Q: How does a nanobody grip a surface where greasy side chains lie among charges and exposed backbone? The target is a Streptomyces peptidoglycan binding-like domain-containing protein.

Target: MASFNLRSPHAIQEALKVLGFDPGPSDGIVGPKTRNAVKAYQGSKNLTADGIVGPITRKALAEDLRALGHDVTE

Starting nanobody: QVQLVESGGGSVQAGGSLRLSCAASGSIFRIVAMGWYRQAPGKQRELVAAIYADGSTDYADFVKGRFTISRDNAKNTVYLQMNSLKPEDTAVYYCKAGVLDRSSGGRIAAYWGQGTQVTVSS

This is the structural model for those sequences.
């Protein structure tokens, strides 16, 4: 069971991996693979797919991770 | 819209092994987690093991390395290899899948199997 701080780019990358969206390496660097994974995730949530993890996308990630039983700080 | 079918349960002597299987079928967009829960008579249902989309796993403390969860993505099937079984492991074992459901605004939906009995005799 993982604990996620969704203010961290590294934790966002790990969250995307857990949810089946490939952000590339979990290195905390927001590159093209991470932005594309965010866009794919946003599309799956019927959110604006801008590739940017703002408050709405962060809340969606938190809800999904909590539904899987993880601890999450937004 | 998702059906889970467990198999592999049965009776075994203490110290023995069983392998449980759970196959998911139906209208599946994306499985984000699969896992096993158990419920013994008079007890609450409790997590045994889970595996996530990235292949990472969680185990309950009582497993203590005796059980291994694994997955065959091509078959949408999860397995639980149960070694060194104890009478305390006697329970109904349930498969659970978390599925990303596009029709509910992308919320994760939980699906459960019917359960398979595991009985461990001393």
């Amino acid at each position: 069971m993982a604990s996620f701080n969704l203010r961290s780019p590294h934790a966002i990358q790990e969250a995307l991996k857990v949810l089946g969206f490939d952000p590339g390496p979990s290195d905390g660097i927001v590159g093209p693979k991470t932005r594309n994974a965010v866009k794919a995730y946003q599309g799956s949530k019927n959110l604006t797919a801008d590739g940017i993890v703002g408050p709405i996308t962060r809340k969606a990630l938190a809800e999904d991770l909590r539904a899987l039983g993880h601890d999450v700080t937004e | 819209q998702v059906q889970l079918v467990e198999s592999g349960g049965g009776s075994v002597q203490a110290g023995g092994s069983l392998r449980l299987s759970c196959a998911a079928s139906g209208s599946i967009f994306r499985i984000v987690a699969m896992g096993w829960y158990r419920q013994a008579p008079g007890k609450q249902r409790e997590l045994v093991a889970a595996i996530y989309a990235d292949g990472s796993t969680d185990y309950a403390d009582f497993v203590k390395g005796r059980f291994t969860i694994s997955r065959d993505n091509a078959k949408n099937t999860v397995y639980l290899q149960m070694n060194s079984l104890k009478p305390e492991d006697t329970a109904v074992y349930y498969c659970k899948a978390g599925v990303l459901d596009r029709s509910s605004g992308g919320r994760i939906a939980a699906y459960w199997g019917q359960g398979t009995q595991v009985t461990v005799s001393s």

A: It has to cover nonpolar atoms without leaving polar ones stranded. All structures and binding effects here are computed predictions, not measurements. Numbering runs sequentially along each chain, with no antibody scheme. Each variant is built on the template, the best design so far, and compared with it.

Q: In the binder's CDR3, S104 has no stable partner, while the G106 backbone hydrogen-bonds to target K45. Any benefit from S104L/G106R?

A: None, the pair is a predicted liability. No reliable binding pose emerges, so contacts cannot show which substitution is responsible.

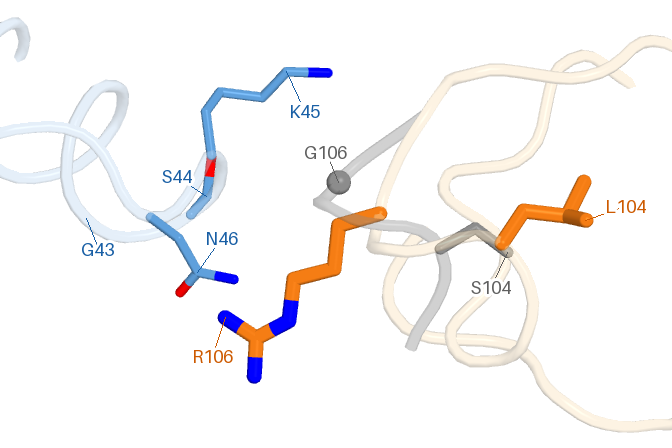
S104L/G106R near target S44, K45 and N46, with old side chains gray, new ones orange and target residues blue. The close-ups each come from a single predicted structure, whose polar contacts are dashed; the discussion ignores those that don't recur across predictions.

Q: R30 in CDR1 hydrogen-bonds to the target's G20 backbone and rests on F21; D58 in CDR2 touches target M1 and bonds to its backbone. Would R30V/D58N hold more firmly?

A: No, less firmly in the prediction, and its placement is uncertain. Either substitution could be the cause.

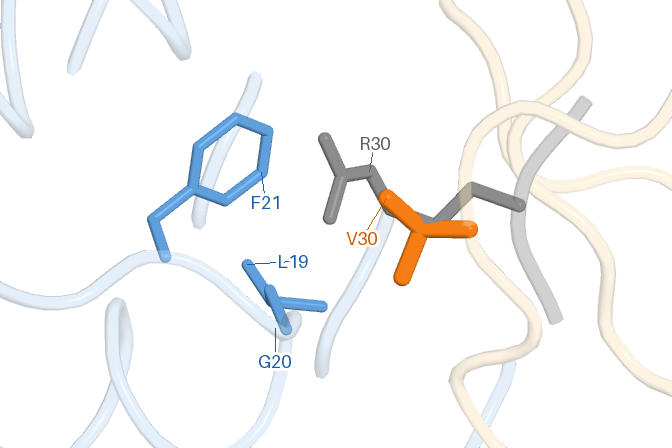
R30V beside target L19, G20 and F21.

Q: D54 in CDR2 lies against target K17 and V18, near E14, while L100 in CDR3 grazes target F21, S44 and K45. Is D54L/L100V likely to hurt?

A: No, it is predicted to help, and becomes the template. L54 meets target K17, G20 and D22, while V100 has no lasting contact. Binder A33 picks up target L68, and binder R30 shifts its hydrogen bond to the target's L19 backbone. Relieving repulsion from E14 may contribute, though the substitutions come together.

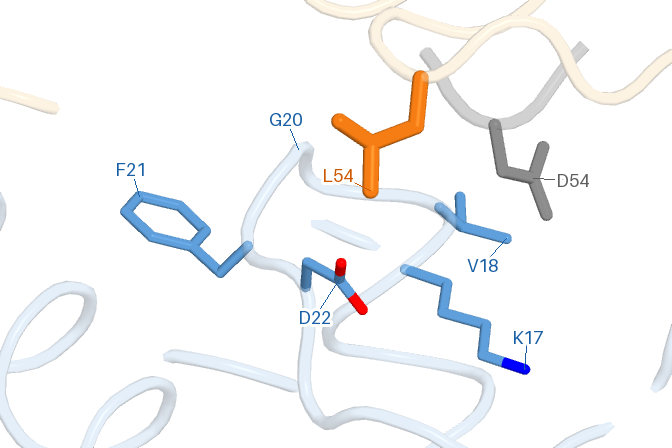
D54L among target K17, V18, G20 and D22.

Q: Y52 in CDR2 now leans on target V18. Claim: Y52A is a better predicted binder. Agree or disagree?

A: Disagree; it is modelled as worse. Alanine hardly reaches V18, and binder A33 loses target L68, suggesting that this spot needs some bulk.

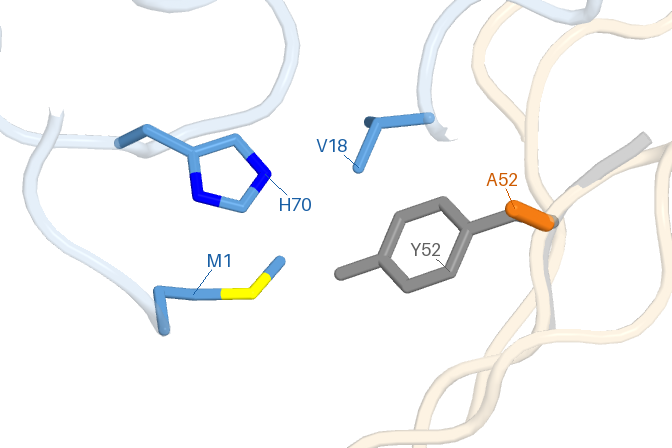
Y52A with target M1, V18 and H70.

Q: Any benefit from R30E, replacing the arginine that meets the target's L19 backbone and F21?

A: No predicted benefit, no harm. E30 has no regular partner, and binder V32 loses target L19, so those contacts seem dispensable. The template keeps R30.

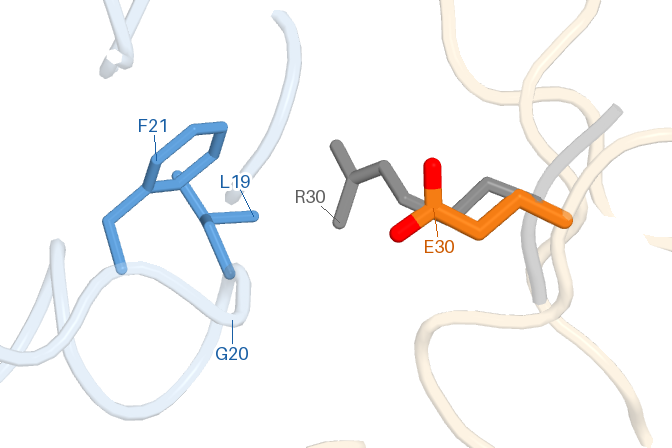
R30E near target L19, G20 and F21.

Q: Would R30Y/L54E hold more firmly, changing both that arginine and the leucine against target K17, G20 and D22?

A: No, far less firmly by prediction, with no dependable pose. An acid near target D22 may be repelled, but the tyrosine could also matter.

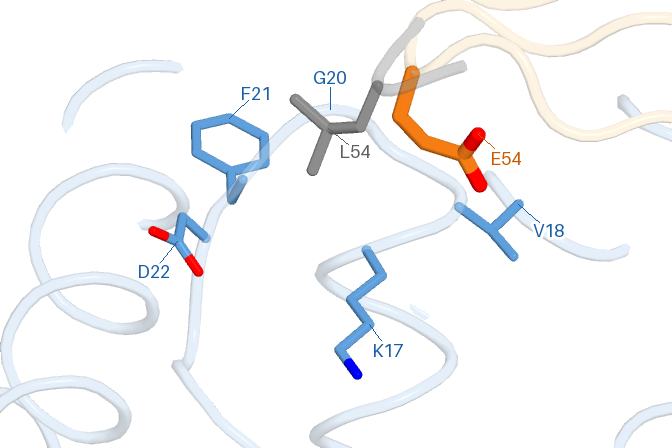
L54E beside target K17, G20 and D22.

Q: A53 in CDR2 brushes target V18 and G20; K96 in CDR3 brushes target A67, L68 and G69. Is A53L/K96L likely to hurt?

A: Yes, weaker binding is expected. L53 settles against target G20 and binder I108 gains target L68, while L96 has no steady partner. These contacts don't readily explain the decline.

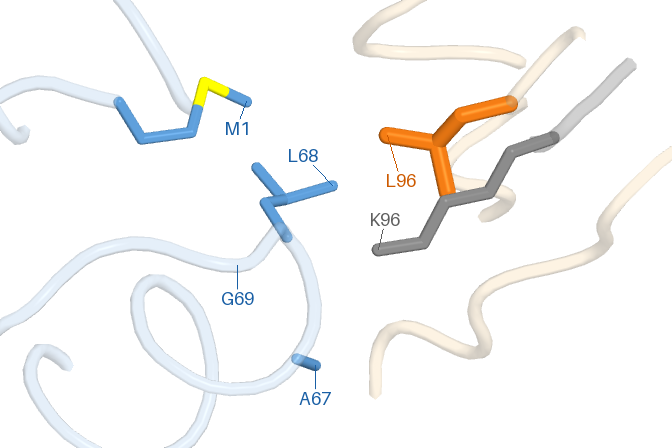
K96L near target A67, L68 and G69.

Q: A33 in CDR1 contacts target L68, and binder Y52 contacts target V18. Claim: A33F/Y52I improves predicted binding. Agree?

A: Disagree; it is computed to be far worse, without a convincing pose. Phenylalanine may crowd a space that suits alanine, though its effect isn't isolated.

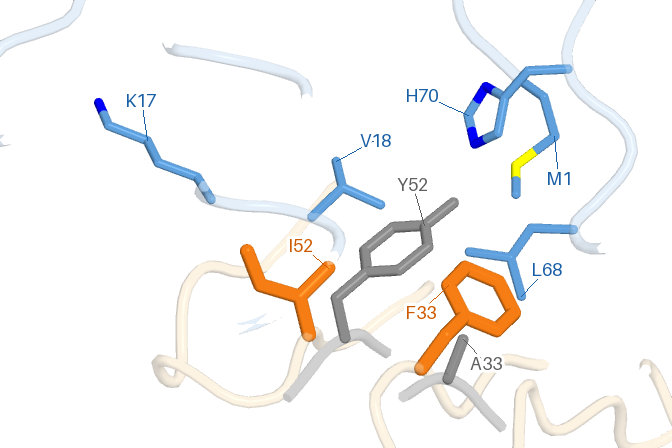
A33F/Y52I with target V18, L68 and H70.

Q: Any benefit from L54N alone, where leucine lies against target K17, G20 and D22?

A: None, it's a large predicted liability, and no clear pose results. Asparagine is close to leucine in size but polar, so nonpolar character probably matters here.

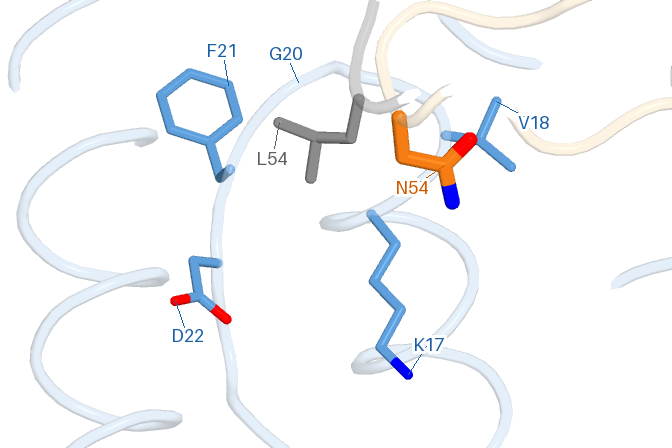
L54N near target K17, G20 and D22.

Q: V32 in CDR1 touches target L19 and L68, and binder G106 has its backbone bond to target K45. Would V32L/G106R hold more firmly?

A: No, less firmly in the model. L32 keeps only L19, R106 finds no stable partner, and binder R30, A33 and L47 each lose a contact. Perhaps the longer leucine displaces its neighbours.

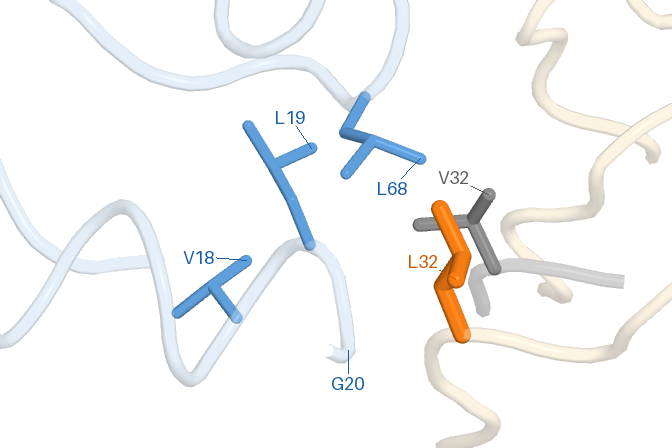
V32L beside target L19 and L68.

Q: G98 in CDR3 only skims target L68. Is G98E likely to hurt?

A: Yes, a large loss is predicted, with no trustworthy pose. There may be too little room, or too little water, for a charged side chain beside that leucine.

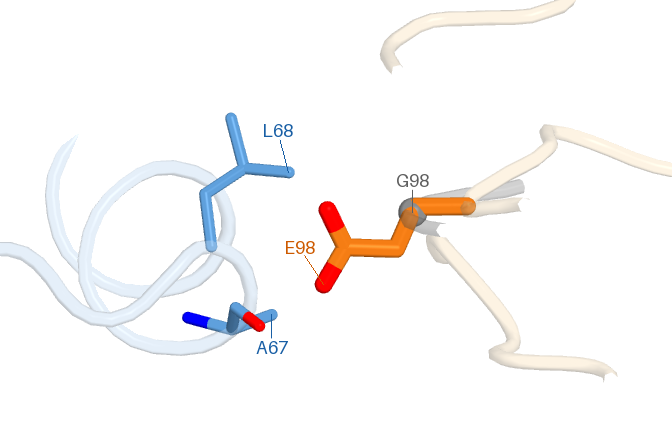
G98E near target A67 and L68.

Q: Binder A33 sits on target L68, and I108 in CDR3 on target D64 and A67. Claim: A33P/I108F is the better predicted binder. Agree?

A: Disagree; it is modelled as far worse and cannot be placed reliably. Proline could distort the backbone, or the aromatic ring could be too large.

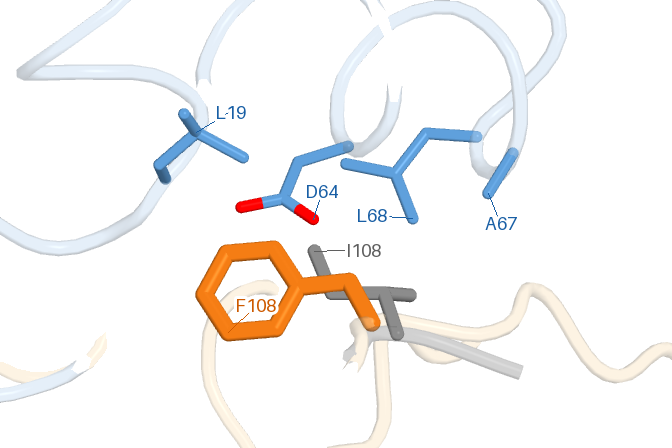
I108F with target D64, A67 and L68.

Q: Any benefit from A33V/Y52L, at the positions touching target L68 and V18?

A: Neither benefit nor harm is predicted, so the template stays. V33 and L52 keep those respective partners, suggesting that modest aliphatic side chains can do the same job.

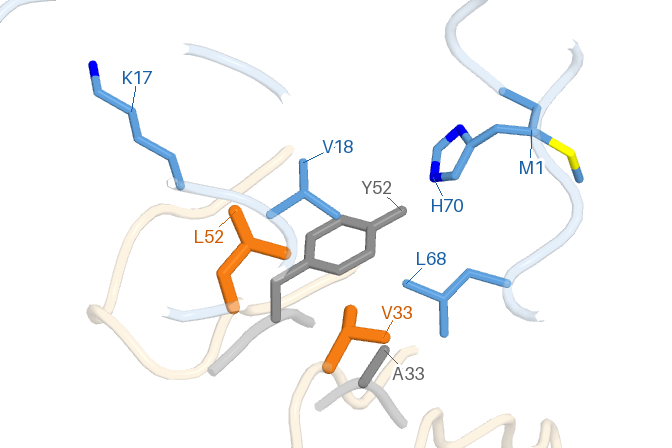
A33V/Y52L beside target V18, L68 and H70.

Q: Binder G106 offers target K45 only a backbone hydrogen bond. Would G106R alone hold more firmly?

A: Yes, more firmly by prediction, and it joins the template. R106 keeps that bond, adds one to the target's S44 backbone and lies along K45 and N46, which likely explains the gain. This points to V32L as the liability in V32L/G106R. S104L is a less certain culprit, since that variant uses a different template.

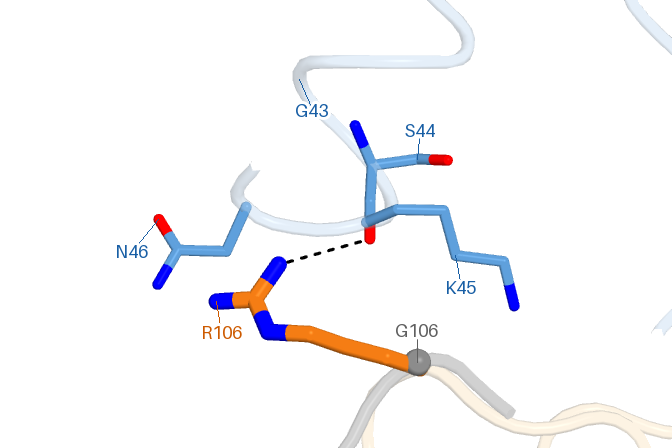
G106R alongside target S44, K45 and N46.

Q: I31 in CDR1 has no consistent contact, while binder L54 covers target K17, G20 and D22. Is I31V/L54D likely to hurt?

A: Yes, it is expected to. V31 stays unengaged and D54 keeps only K17, although binder Y52 and A53 gain contacts with target H70 and V18. Losing leucine's nonpolar surface is the likelier cause.

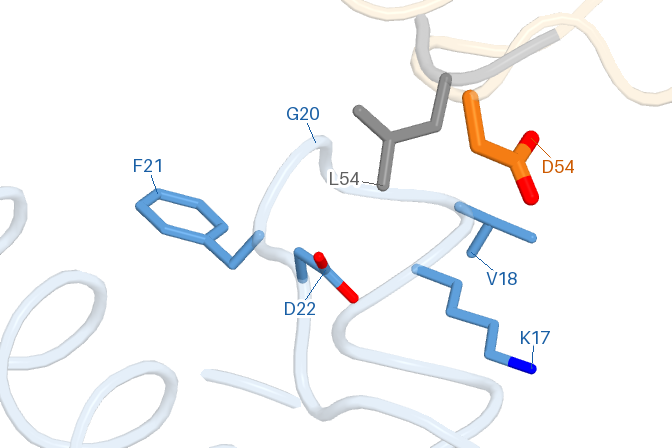
L54D among target K17, G20 and D22.

Q: Binder K96 just reaches target A67, L68 and G69, while binder R106 engages target S44, K45 and N46. Claim: K96R/R106T improves predicted binding. Agree?

A: Agree, it binds better in the model and becomes the template. R96 hydrogen-bonds to the target's A67 and L68 backbone; T106 retains only the bond and packing with K45. Arginine's several donors suit the free carbonyls at a helix end, though neither substitution is tested alone.

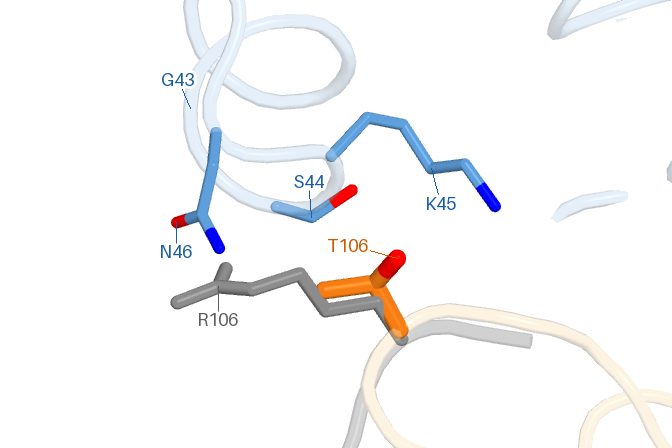
R106T beside target S44, K45 and N46.

Q: Any benefit from L54Y, in place of the leucine on target K17, G20 and D22?

A: None, it's a major predicted liability. Y54 touches K17 and D22, even hydrogen-bonding to the latter, but loses G20. The ring presumably fits poorly, and an added hydrogen bond doesn't compensate.

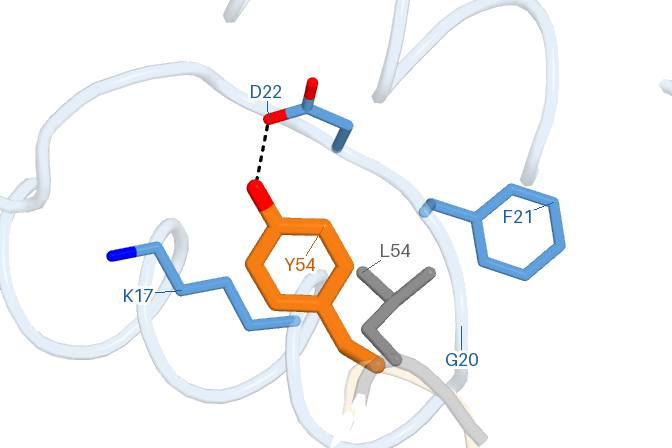
L54Y with target K17, G20 and D22.

Q: Binder T106 holds target K45, and binder I108 rests against target D64 and A67. Would T106D/I108K hold more firmly?

A: No, far less firmly as computed, with no credible pose. Both new charges look complementary to their neighbours, but stripping water from them may cost more than pairing returns.

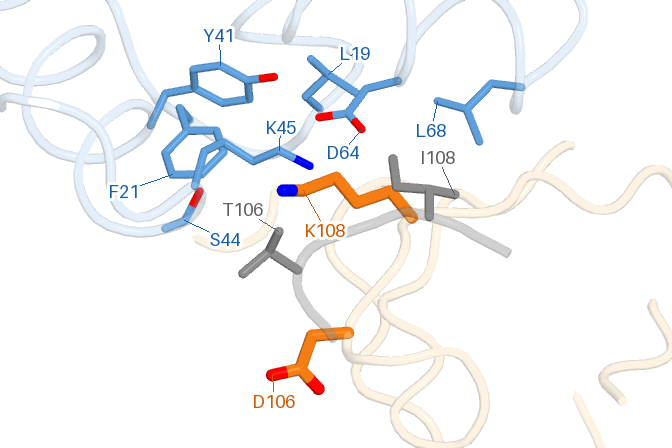
T106D/I108K near target K45, D64 and L68.

Q: Which design comes out best overall?

A: The one carrying D54L/K96R/L100V/G106T. It is predicted to bind far better than the start, with moderate confidence in its interface.

Final nanobody: QVQLVESGGGSVQAGGSLRLSCAASGSIFRIVAMGWYRQAPGKQRELVAAIYALGSTDYADFVKGRFTISRDNAKNTVYLQMNSLKPEDTAVYYCRAGVVDRSSGTRIAAYWGQGTQVTVSS

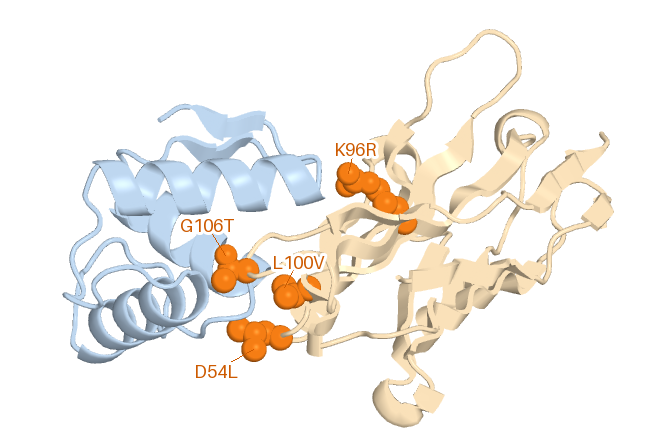
The final complex, with the target pale blue, the binder pale orange and side chains that differ from the start as orange spheres.

Q: What does this target want from a binder?

A: The predictions favor compact nonpolar side chains combined with hydrogen bonds involving backbone atoms. Binder position 54 does best with leucine against target K17, G20 and D22. Position 52 needs enough bulk to reach target V18, while small hydrophobic residues at 32 and 33 cover target L19 and L68. In CDR3, the favored combination is arginine at 96 for the target's A67 and L68 backbone, threonine at 106 against target K45, and isoleucine at 108 on target D64 and A67. Arginine also improves on glycine at 106.

The predictions argue against polar or aromatic residues at 54, alanine at 52 and glutamate at 98. Enlarging 32 also looks costly. Rings at 33 and 108, and the added charges of T106D/I108K, are suspect too, though that evidence comes only from paired substitutions.